# Shaping an antibody against a DUF305 protein

The target is a DUF305 domain-containing protein from Alphaproteobacteria.

Target sequence: MQNYRIDNLHPEISMKPALLAAFLLAPLPLLAQEADHSGHMMHGNESPATMAFMEANMKMHGAMEIEYTGDADIDFVRGMIAHHQGAIDMARVVLEHGDDPEVKKLAEEIIAAQESEIRWMTEWLEKNGG

Starting antibody Fv, numbered sequentially along each chain: VH: EVQLVQSGAEVKKPGSSVKVSCKASGYTFRYYYISWVRQAPGQGLEWMGEISGISGTPYYAQKFQGRVTITADESTSTAYMELSSLRSEDTAVYYCARSDLTDYGPVYWGQGTLVTVSS VL: NFMLTQPHSVSESPGKTVTISCTRSSGSIIWNFDQWYQQRPGSAPTTVIYRNSNRPSGVPDRFSGSIDSSSNSASLTISGLKTEDEADYYCQSYNYIFRRAVFGGGTKLTVL

Here is the predicted structure of the unmutated complex.
């Protein structure tokens, strides 16, 4: 069942004896679903880093729901600001919670480049009625 | 422990400039935003701008564009706010504040710096 | 580009519950994080709610934050009111397009 040369291990399945079978009976109180008081966090990994990534992604999703004007330049710039802010937020999660110095260096480079682009885009919107 | 310690009170004449400092400790300075918020006597909180510790990129409230300069010095873990062409309406307490990990709003506040603009 | 509107003042008796509203004039409240600050006279603000509903360490659980999409508003609710809760309360939200924060005008809470 579980096999999965998946070199990875896991899914889902299921599919095991008595206790696991009870787990499959939704709407059972579940091992996986019981811990959601913090905004619907997923149970796959509840580390502080995972929670922070999920929060950053939720915020980016909302910010990218812009009202399109029909002007492709304005709509592109507004959407790209939101997209860049999400990337910066995720990079900051890695700076706080990560351990690999090469990944943290990449995160710093992402932040610096994208903040420069956000400033340009914000100034462009102010000049062009966006 | 996160601490933000601001420079002392200042008395300034109209037309001059003021530069307030905010020395941070207890965290990795470059990873967070520092924002500046002011409060005139009897008035509410007014956001002035913020700066990224990594890029040094400032962002300003539209009202202060052209008069405010926000900078940061990672080597001393210190942020600065300079406001030029002072008028009596700029009399206020000026606060610095540090953000949370994934948002930009103030979470840790400095003690405030009173700037009085009078002749 | 948006404003946050709070009532100028609210009052309520000790032991009761008060809710302070913060209405956002444009852009949806549900896709932004809102913060709440308490300020006692002569003191710097302190954070009582961040990211809509989280309490910093040391803030009692009788302080709670929420958002409501139908009214496009955030709310700070204080239950079991105590006299030390008498303060000014400010909400804050963000304009991600221009990277700018906006504060509400503040609400003076009186505990009678």
């Amino acid at each position: 069942m579980q096999n999965y040369r998946i070199d990875n291990l896991h899914p889902e399945i299921s599919m095991k004896p008595a206790l696991l079978a009870a787990f499959l009976l939704a709407p059972l109180p579940l091992l996986a679903q019981e811990a959601d008081h913090s905004g619907h966090m997923m149970h796959g990994n509840e580390s502080p880093a995972t929670m922070a990534f999920m929060e950053a992604n939720m915020k980016m999703h909302g910010a990218m729901e812009i009202e399109y004007t029909g002007d492709a330049d304005i709509d592109f710039v507004r959407g790209m600001i939101a997209h860049h802010q999400g990337a910066i937020d995720m990079a900051r999660v890695v700076l706080e919670h990560g351990d690999d110095p090469e990944v943290k260096k990449l995160a710093e480079e992402i932040i610096a480049a994208q903040e420069s682009e956000i400033r340009w885009m914000t100034e462009w919107l102010e000049k062009n009625g966006g | 422990e996160v601490q933000l310690v601001q420079s002392g009170a200042e008395v300034k004449k109209p037309g001059s400039s003021v530069k307030v400092s905010c020395k941070a400790s207890g965290y990795t300075f470059r990873y967070y935003y520092i924002s500046w918020v002011r409060q005139a006597p009897g008035q509410g909180l007014e956001w002035m701008g913020e700066i990224s510790g990594i890029s040094g990129t400032p962002y300003y409230a539209q009202k202060f564009q052209g008069r405010v300069t926000i900078t940061a010095d990672e080597s001393t873990s210190t942020a600065y706010m300079e406001l030029s062409s002072l008028r009596s309406e700029d009399t206020a307490v000026y606060y610095c504040a540090r953000s949370d990990l994934t948002d930009y709003g103030p979470v840790y506040w400095g003690q405030g710096t009173l700037v009085t603009v009078s002749s | 580009n948006f404003m946050l509107t709070q009532p100028h003042s609210v009052s309520e008796s000790p032991g009761k519950t008060v809710t302070i509203s913060c209405t956002r004039s444009s852009g949806s409240i549900i896709w932004n994080f809102d913060q709440w600050y308490q300020q006692r006279p002569g003191s710097a603000p302190t954070t009582v709610i961040y990211r809509n509903s989280n309490r910093p360490s040391g803030v009692p659980d009788r302080f709670s934050g929420s958002i409501d999409s139908s009214s496009n508003s955030a709310s700070l609710t204080i239950s079991g009111l105590k006299t030390e809760d008498e303060a000014d309360y400010y909400c804050q939200s963000y304009n991600y397009i221009f990277r700018r924060a906006v504060f509400g005008g503040g609400t003076k809470l009186t505990v009678l």

Every structure and binding effect described here is computed rather than measured.

## Aromatic contacts across both chains

Problem: What happens on mutating heavy-chain tyrosine 31 to glutamine, light-chain tyrosine 96 to aspartate and light-chain phenylalanine 98 to asparagine?

Solution: Predicted affinity is far lower. The original rings rest, respectively, against target Leu95, Ala63 and Gln85, and Leu125 and Glu126. Smaller polar replacements probably sacrifice that packing, though the mutant cannot be placed reliably.

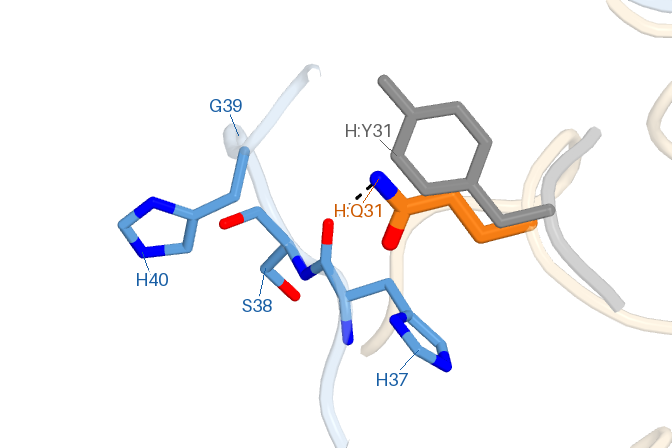
Heavy-chain tyrosine 31 (gray) to glutamine (orange) near target His37 and His40 (blue), with the old binder overlaid on the new pose. Here and below, any dashes link polar atoms that lie close in one sampled model; the text counts only contacts that most of the models share.

Problem: How about heavy-chain arginine 30 to serine and isoleucine 54 to phenylalanine?

Solution: This is a large predicted loss. Heavy-chain Arg30 forms a salt bridge with target Glu108, while heavy-chain Ile54 fits against Glu108 and Ile111. Lost charge or added bulk could be responsible, but the new pose is uncertain.

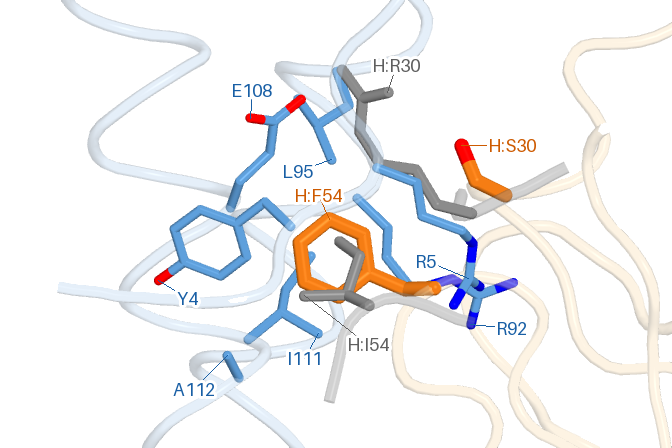
Heavy-chain arginine 30 to serine and isoleucine 54 to phenylalanine, with target Glu108 and Ile111.

Problem: What follows from heavy-chain aspartate 103 to serine and light-chain tyrosine 96 to phenylalanine?

Solution: Predicted affinity is about the same, so the starting design stays. Serine gives up a salt bridge to target Lys59. The pose shifts, and phenylalanine trades target Gln85 for Ile81 and Ala82, hydrophobic packing that may compensate.

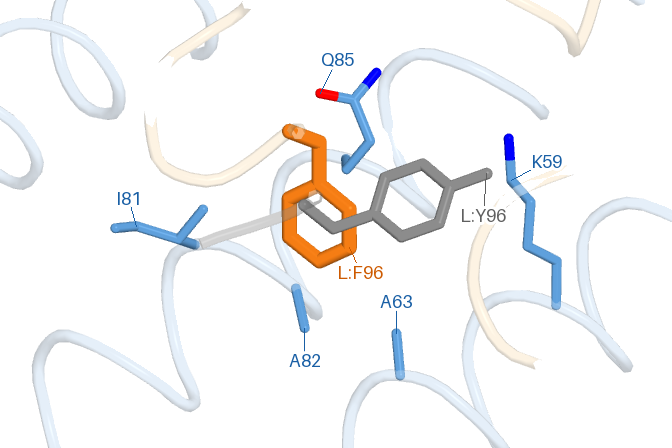
Light-chain tyrosine 96 to phenylalanine, with target Ile81, Ala82 and Gln85.

## Around CDR-H2 and target Arg119

Problem: What comes of heavy-chain tyrosine 33 to glutamine and proline 58 to threonine?

Solution: The mutant is a far better predicted binder and becomes the working design. Glutamine gives up tyrosine's packing on target Arg92 and hydrogen bond to Glu115, while threonine's backbone bonds to target Arg119. In the shifted pose, heavy-chain Tyr104 bonds to target Glu115, and light-chain Tyr96 to target Lys59. Removing a bulky ring or a rigid proline may let the loops resettle.

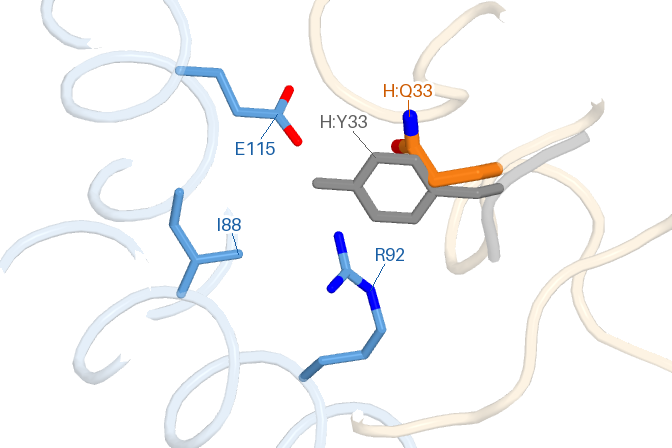
Heavy-chain tyrosine 33 to glutamine, with target Ile88, Arg92 and Glu115.

Problem: How do heavy-chain threonine 57 to arginine and light-chain tyrosine 96 to leucine fare?

Solution: The pair is predicted to bind far more weakly. Arginine gains a hydrogen bond to target Ser116 but brings its positive charge near target Arg119, suggesting repulsion. Leucine, lacking a hydroxyl, loses the bond to target Lys59.

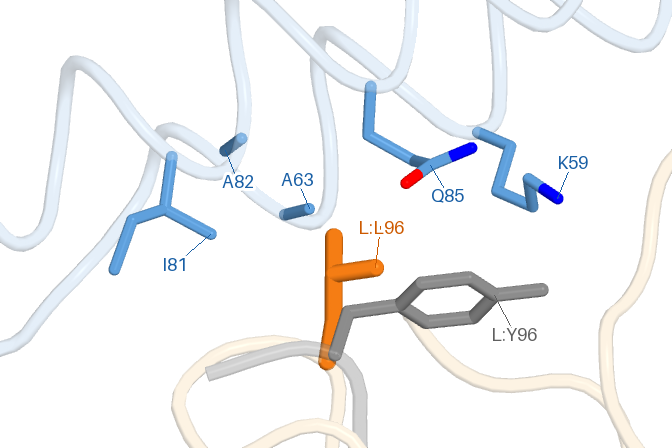
Light-chain tyrosine 96 to leucine, with target Lys59 and Gln85.

Problem: What about heavy-chain threonine 57 to glycine and threonine 58 to aspartate?

Solution: Predicted affinity is much lower. Aspartate keeps the backbone bond to target Arg119 and adds a salt bridge, so the contacts do not explain the result. Glycine may make the loop too flexible.

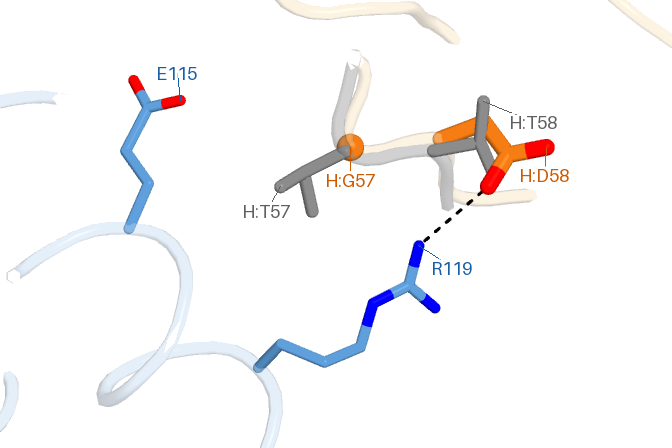
Heavy-chain threonine 57 to glycine and threonine 58 to aspartate, with target Glu115 and Arg119.

## The light-chain loops

Problem: What happens with light-chain isoleucine 30 to lysine and tryptophan 31 to serine?

Solution: This is a predicted gain, and both CDR-L1 mutations are kept. Lysine forms a salt bridge with target Glu65, where isoleucine has no lasting contact. Serine sits against target Ala63, replacing tryptophan's packing on His61 and Gly62. Heavy-chain Asp103 also regains its bridge to target Lys59, so charge pairing plausibly contributes.

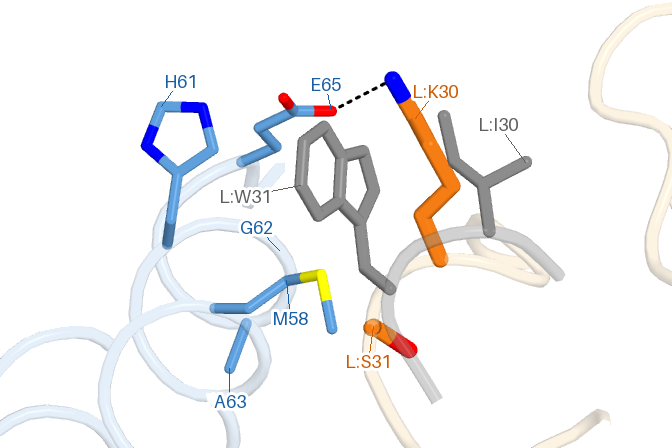
Light-chain isoleucine 30 to lysine and tryptophan 31 to serine, with target Ala63 and Glu65.

Problem: And light-chain phenylalanine 33 to aspartate with tyrosine 96 to tryptophan?

Solution: The mutant is a much poorer predicted binder. Aspartate abandons phenylalanine's packing on target Glu55, Met58 and Lys59, and Glu55 may repel it. Tryptophan moves toward target Ile81 as the pose shifts, and target Lys59 loses both that position's hydrogen bond and its salt bridge.

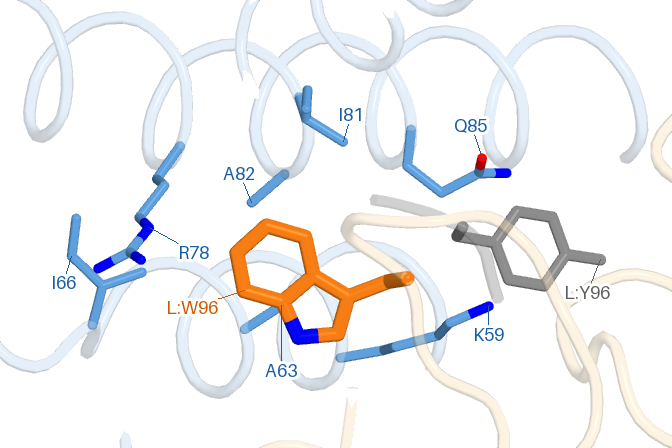
Light-chain tyrosine 96 to tryptophan, with target Lys59, Ala63 and Ile81.

Problem: What do light-chain asparagine 54 to tyrosine and phenylalanine 98 to tyrosine do?

Solution: Predicted affinity holds roughly level, and neither is adopted here. Light-chain Tyr54 packs against and hydrogen-bonds to target Glu55, while light-chain Tyr98 bonds to the backbone of target Gly130. These bonds may merely replace ones made with water.

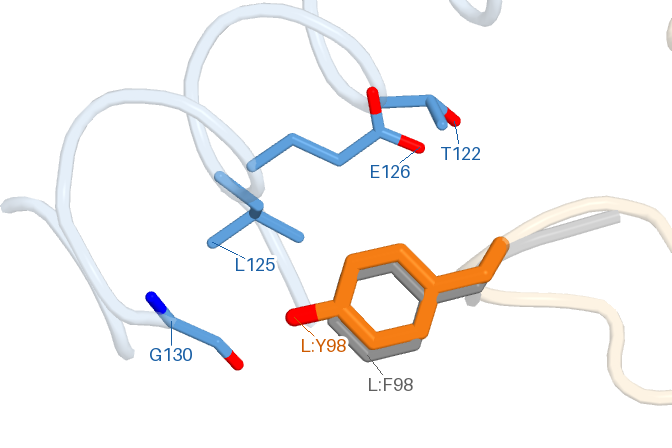
Light-chain phenylalanine 98 to tyrosine, with target Leu125, Glu126 and Gly130.

Problem: What if heavy-chain leucine 101 to alanine accompanies those same two mutations?

Solution: Again there is little predicted change, and the working design stays. Both tyrosines repeat their hydrogen bonds. Alanine loses most of leucine's packing on target Arg92, Val93 and Glu96, which seems dispensable in this combination.

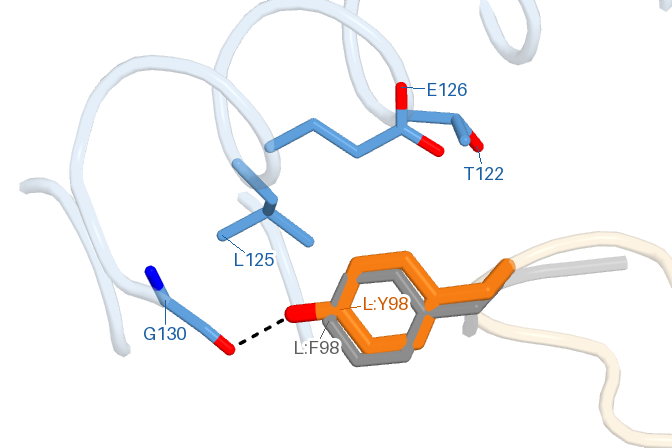
Light-chain phenylalanine 98 to tyrosine, with target Glu126 and Gly130.

## The heavy-chain loops and their light-chain partners

Problem: How do heavy-chain tyrosine 32 to asparagine and light-chain serine 31 to leucine compare?

Solution: They bring a large predicted loss. The shorter asparagine drops tyrosine's hydrogen bond to target Glu96. Leucine adds contact with target Gly62, but CDR-H3 loses bonds to target Lys59 and Glu115, suggesting a disturbance beyond the mutated sites.

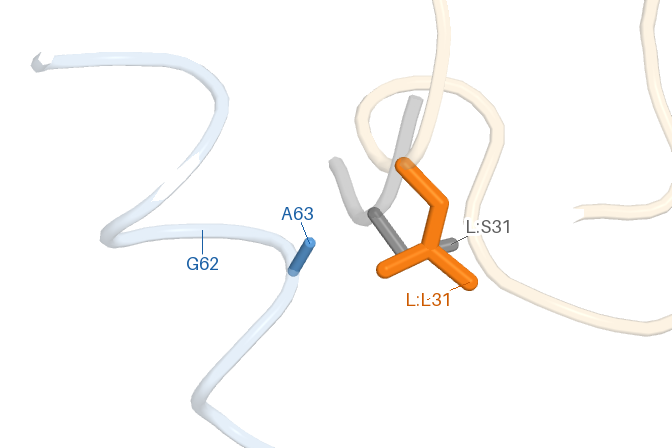
Light-chain serine 31 to leucine, with target Gly62 and Ala63.

Problem: What about heavy-chain tyrosine 31 to arginine, aspartate 103 to serine and tyrosine 104 to lysine?

Solution: Predicted affinity is far lower. The original residues supply packing on target Leu95, a salt bridge to Lys59, and hydrogen bonds to Gln85 and Glu115. No dependable pose emerges, but serine's earlier tolerance casts suspicion on the tyrosine replacements.

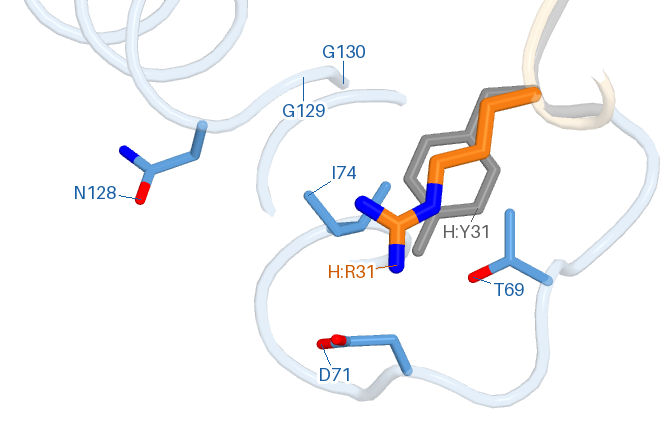
Heavy-chain tyrosine 31 to arginine near target Asp71 and Ile74, with the old binder overlaid on the new pose.

Problem: What results from heavy-chain glutamine 33 to valine and threonine 57 to isoleucine, plus light-chain asparagine 54 to tyrosine?

Solution: The mutant is predicted to bind more tightly and becomes the working design. Isoleucine packs against target Glu115 and Ser116, where threonine only grazes the surface. Valine makes little contact, though heavy-chain Ser52 gains a bond to target Arg92. Tyrosine again engages target Glu55, but its earlier neutral combinations suggest that the heavy-chain mutations matter.

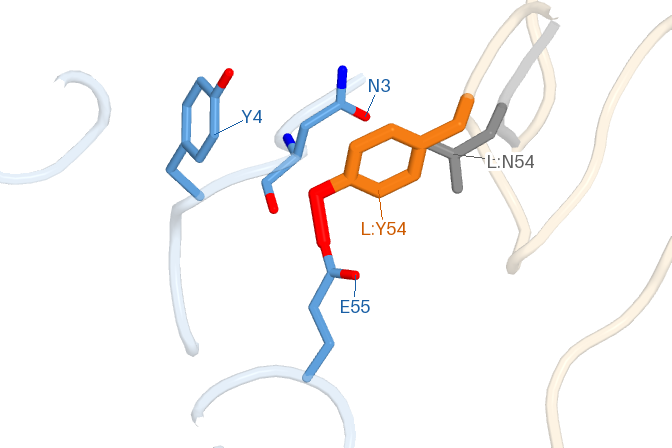
Light-chain asparagine 54 to tyrosine, with target Asn3, Tyr4 and Glu55.

Problem: How about heavy-chain serine 55 to leucine and isoleucine 57 to lysine, plus light-chain arginine 51 to tyrosine?

Solution: This is a far poorer predicted binder. The mutations remove serine's hydrogen bond to target Glu115 and arginine's salt bridge to target Glu55. Lysine might also repel target Arg119, although the pose is too uncertain to tell.

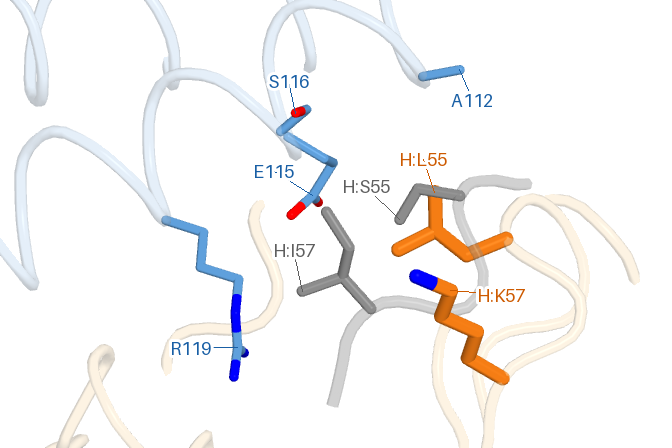
Heavy-chain serine 55 to leucine and isoleucine 57 to lysine, with target Glu115 and Arg119.

## Around CDR-L3

Problem: What follows from light-chain lysine 30 to phenylalanine and arginine 99 to tyrosine?

Solution: Predicted affinity is lower. Tyrosine preserves arginine's contacts with target Gln85 and Ile118, whereas phenylalanine only brushes the target. The lost salt bridge to target Glu65 is the likelier cause.

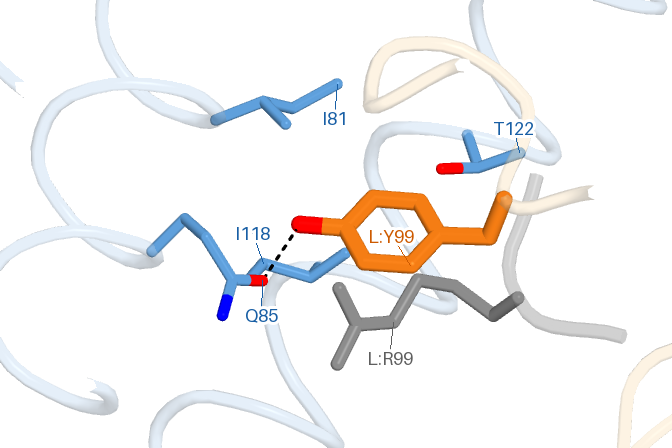
Light-chain arginine 99 to tyrosine, with target Ile81, Gln85 and Ile118.

Problem: And light-chain isoleucine 97 to lysine with phenylalanine 98 to tyrosine?

Solution: The result is a predicted loss. Isoleucine lies against target Arg78 and Ile81; lysine bonds to target Gly130 but puts a like charge near Arg78. Tyrosine loses phenylalanine's contact with target Glu126, yet is tolerated in earlier mutants, making lysine the stronger suspect.

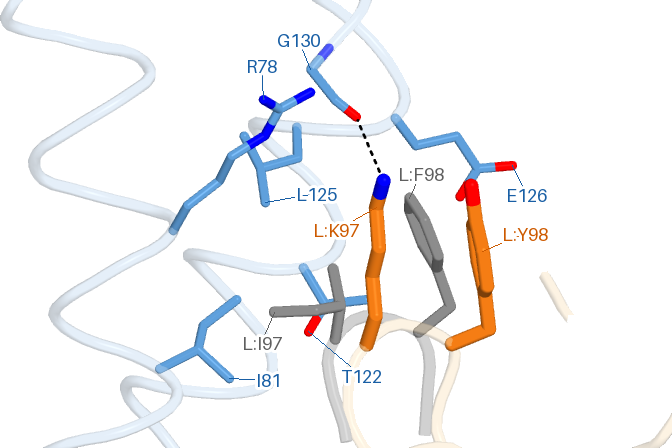
Light-chain isoleucine 97 to lysine and phenylalanine 98 to tyrosine, with target Arg78, Glu126 and Gly130.

## The whole interface

The best design is a far better predicted binder than the start. It carries heavy-chain Val33, Ile57 and Thr58, with light-chain Lys30, Ser31 and Tyr54.

Final sequence: VH: EVQLVQSGAEVKKPGSSVKVSCKASGYTFRYYVISWVRQAPGQGLEWMGEISGISGITYYAQKFQGRVTITADESTSTAYMELSSLRSEDTAVYYCARSDLTDYGPVYWGQGTLVTVSS VL: NFMLTQPHSVSESPGKTVTISCTRSSGSIKSNFDQWYQQRPGSAPTTVIYRNSYRPSGVPDRFSGSIDSSSNSASLTISGLKTEDEADYYCQSYNYIFRRAVFGGGTKLTVL

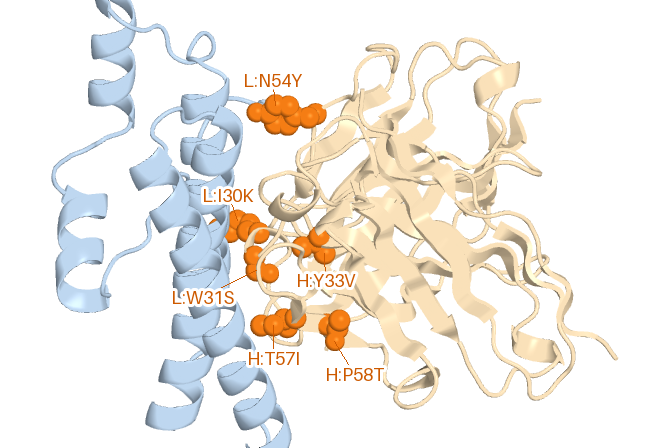
The final complex, with the target pale blue, the binder pale orange and mutated side chains as orange spheres.

The predictions favor positive charges facing the target's glutamates: heavy-chain Arg30 at Glu108, and light-chain Lys30 and Arg51 at Glu65 and Glu55. They also favor keeping aromatic rings at heavy-chain 31, 32 and 104 and light-chain 33, 96 and 98, for packing and, with tyrosine, hydrogen bonding. Near target Glu115 and Arg119, the preferred heavy chain combines a modest side chain at 33, small hydroxyls at 52 and 55, isoleucines at 54 and 57, and threonine at 58.

The predictions discourage positive charges beside target Arg78 or Arg119, glycine at heavy-chain 57, and replacing those favored rings with small polar or charged groups. Because every mutant combines mutations, each positional preference remains an inference.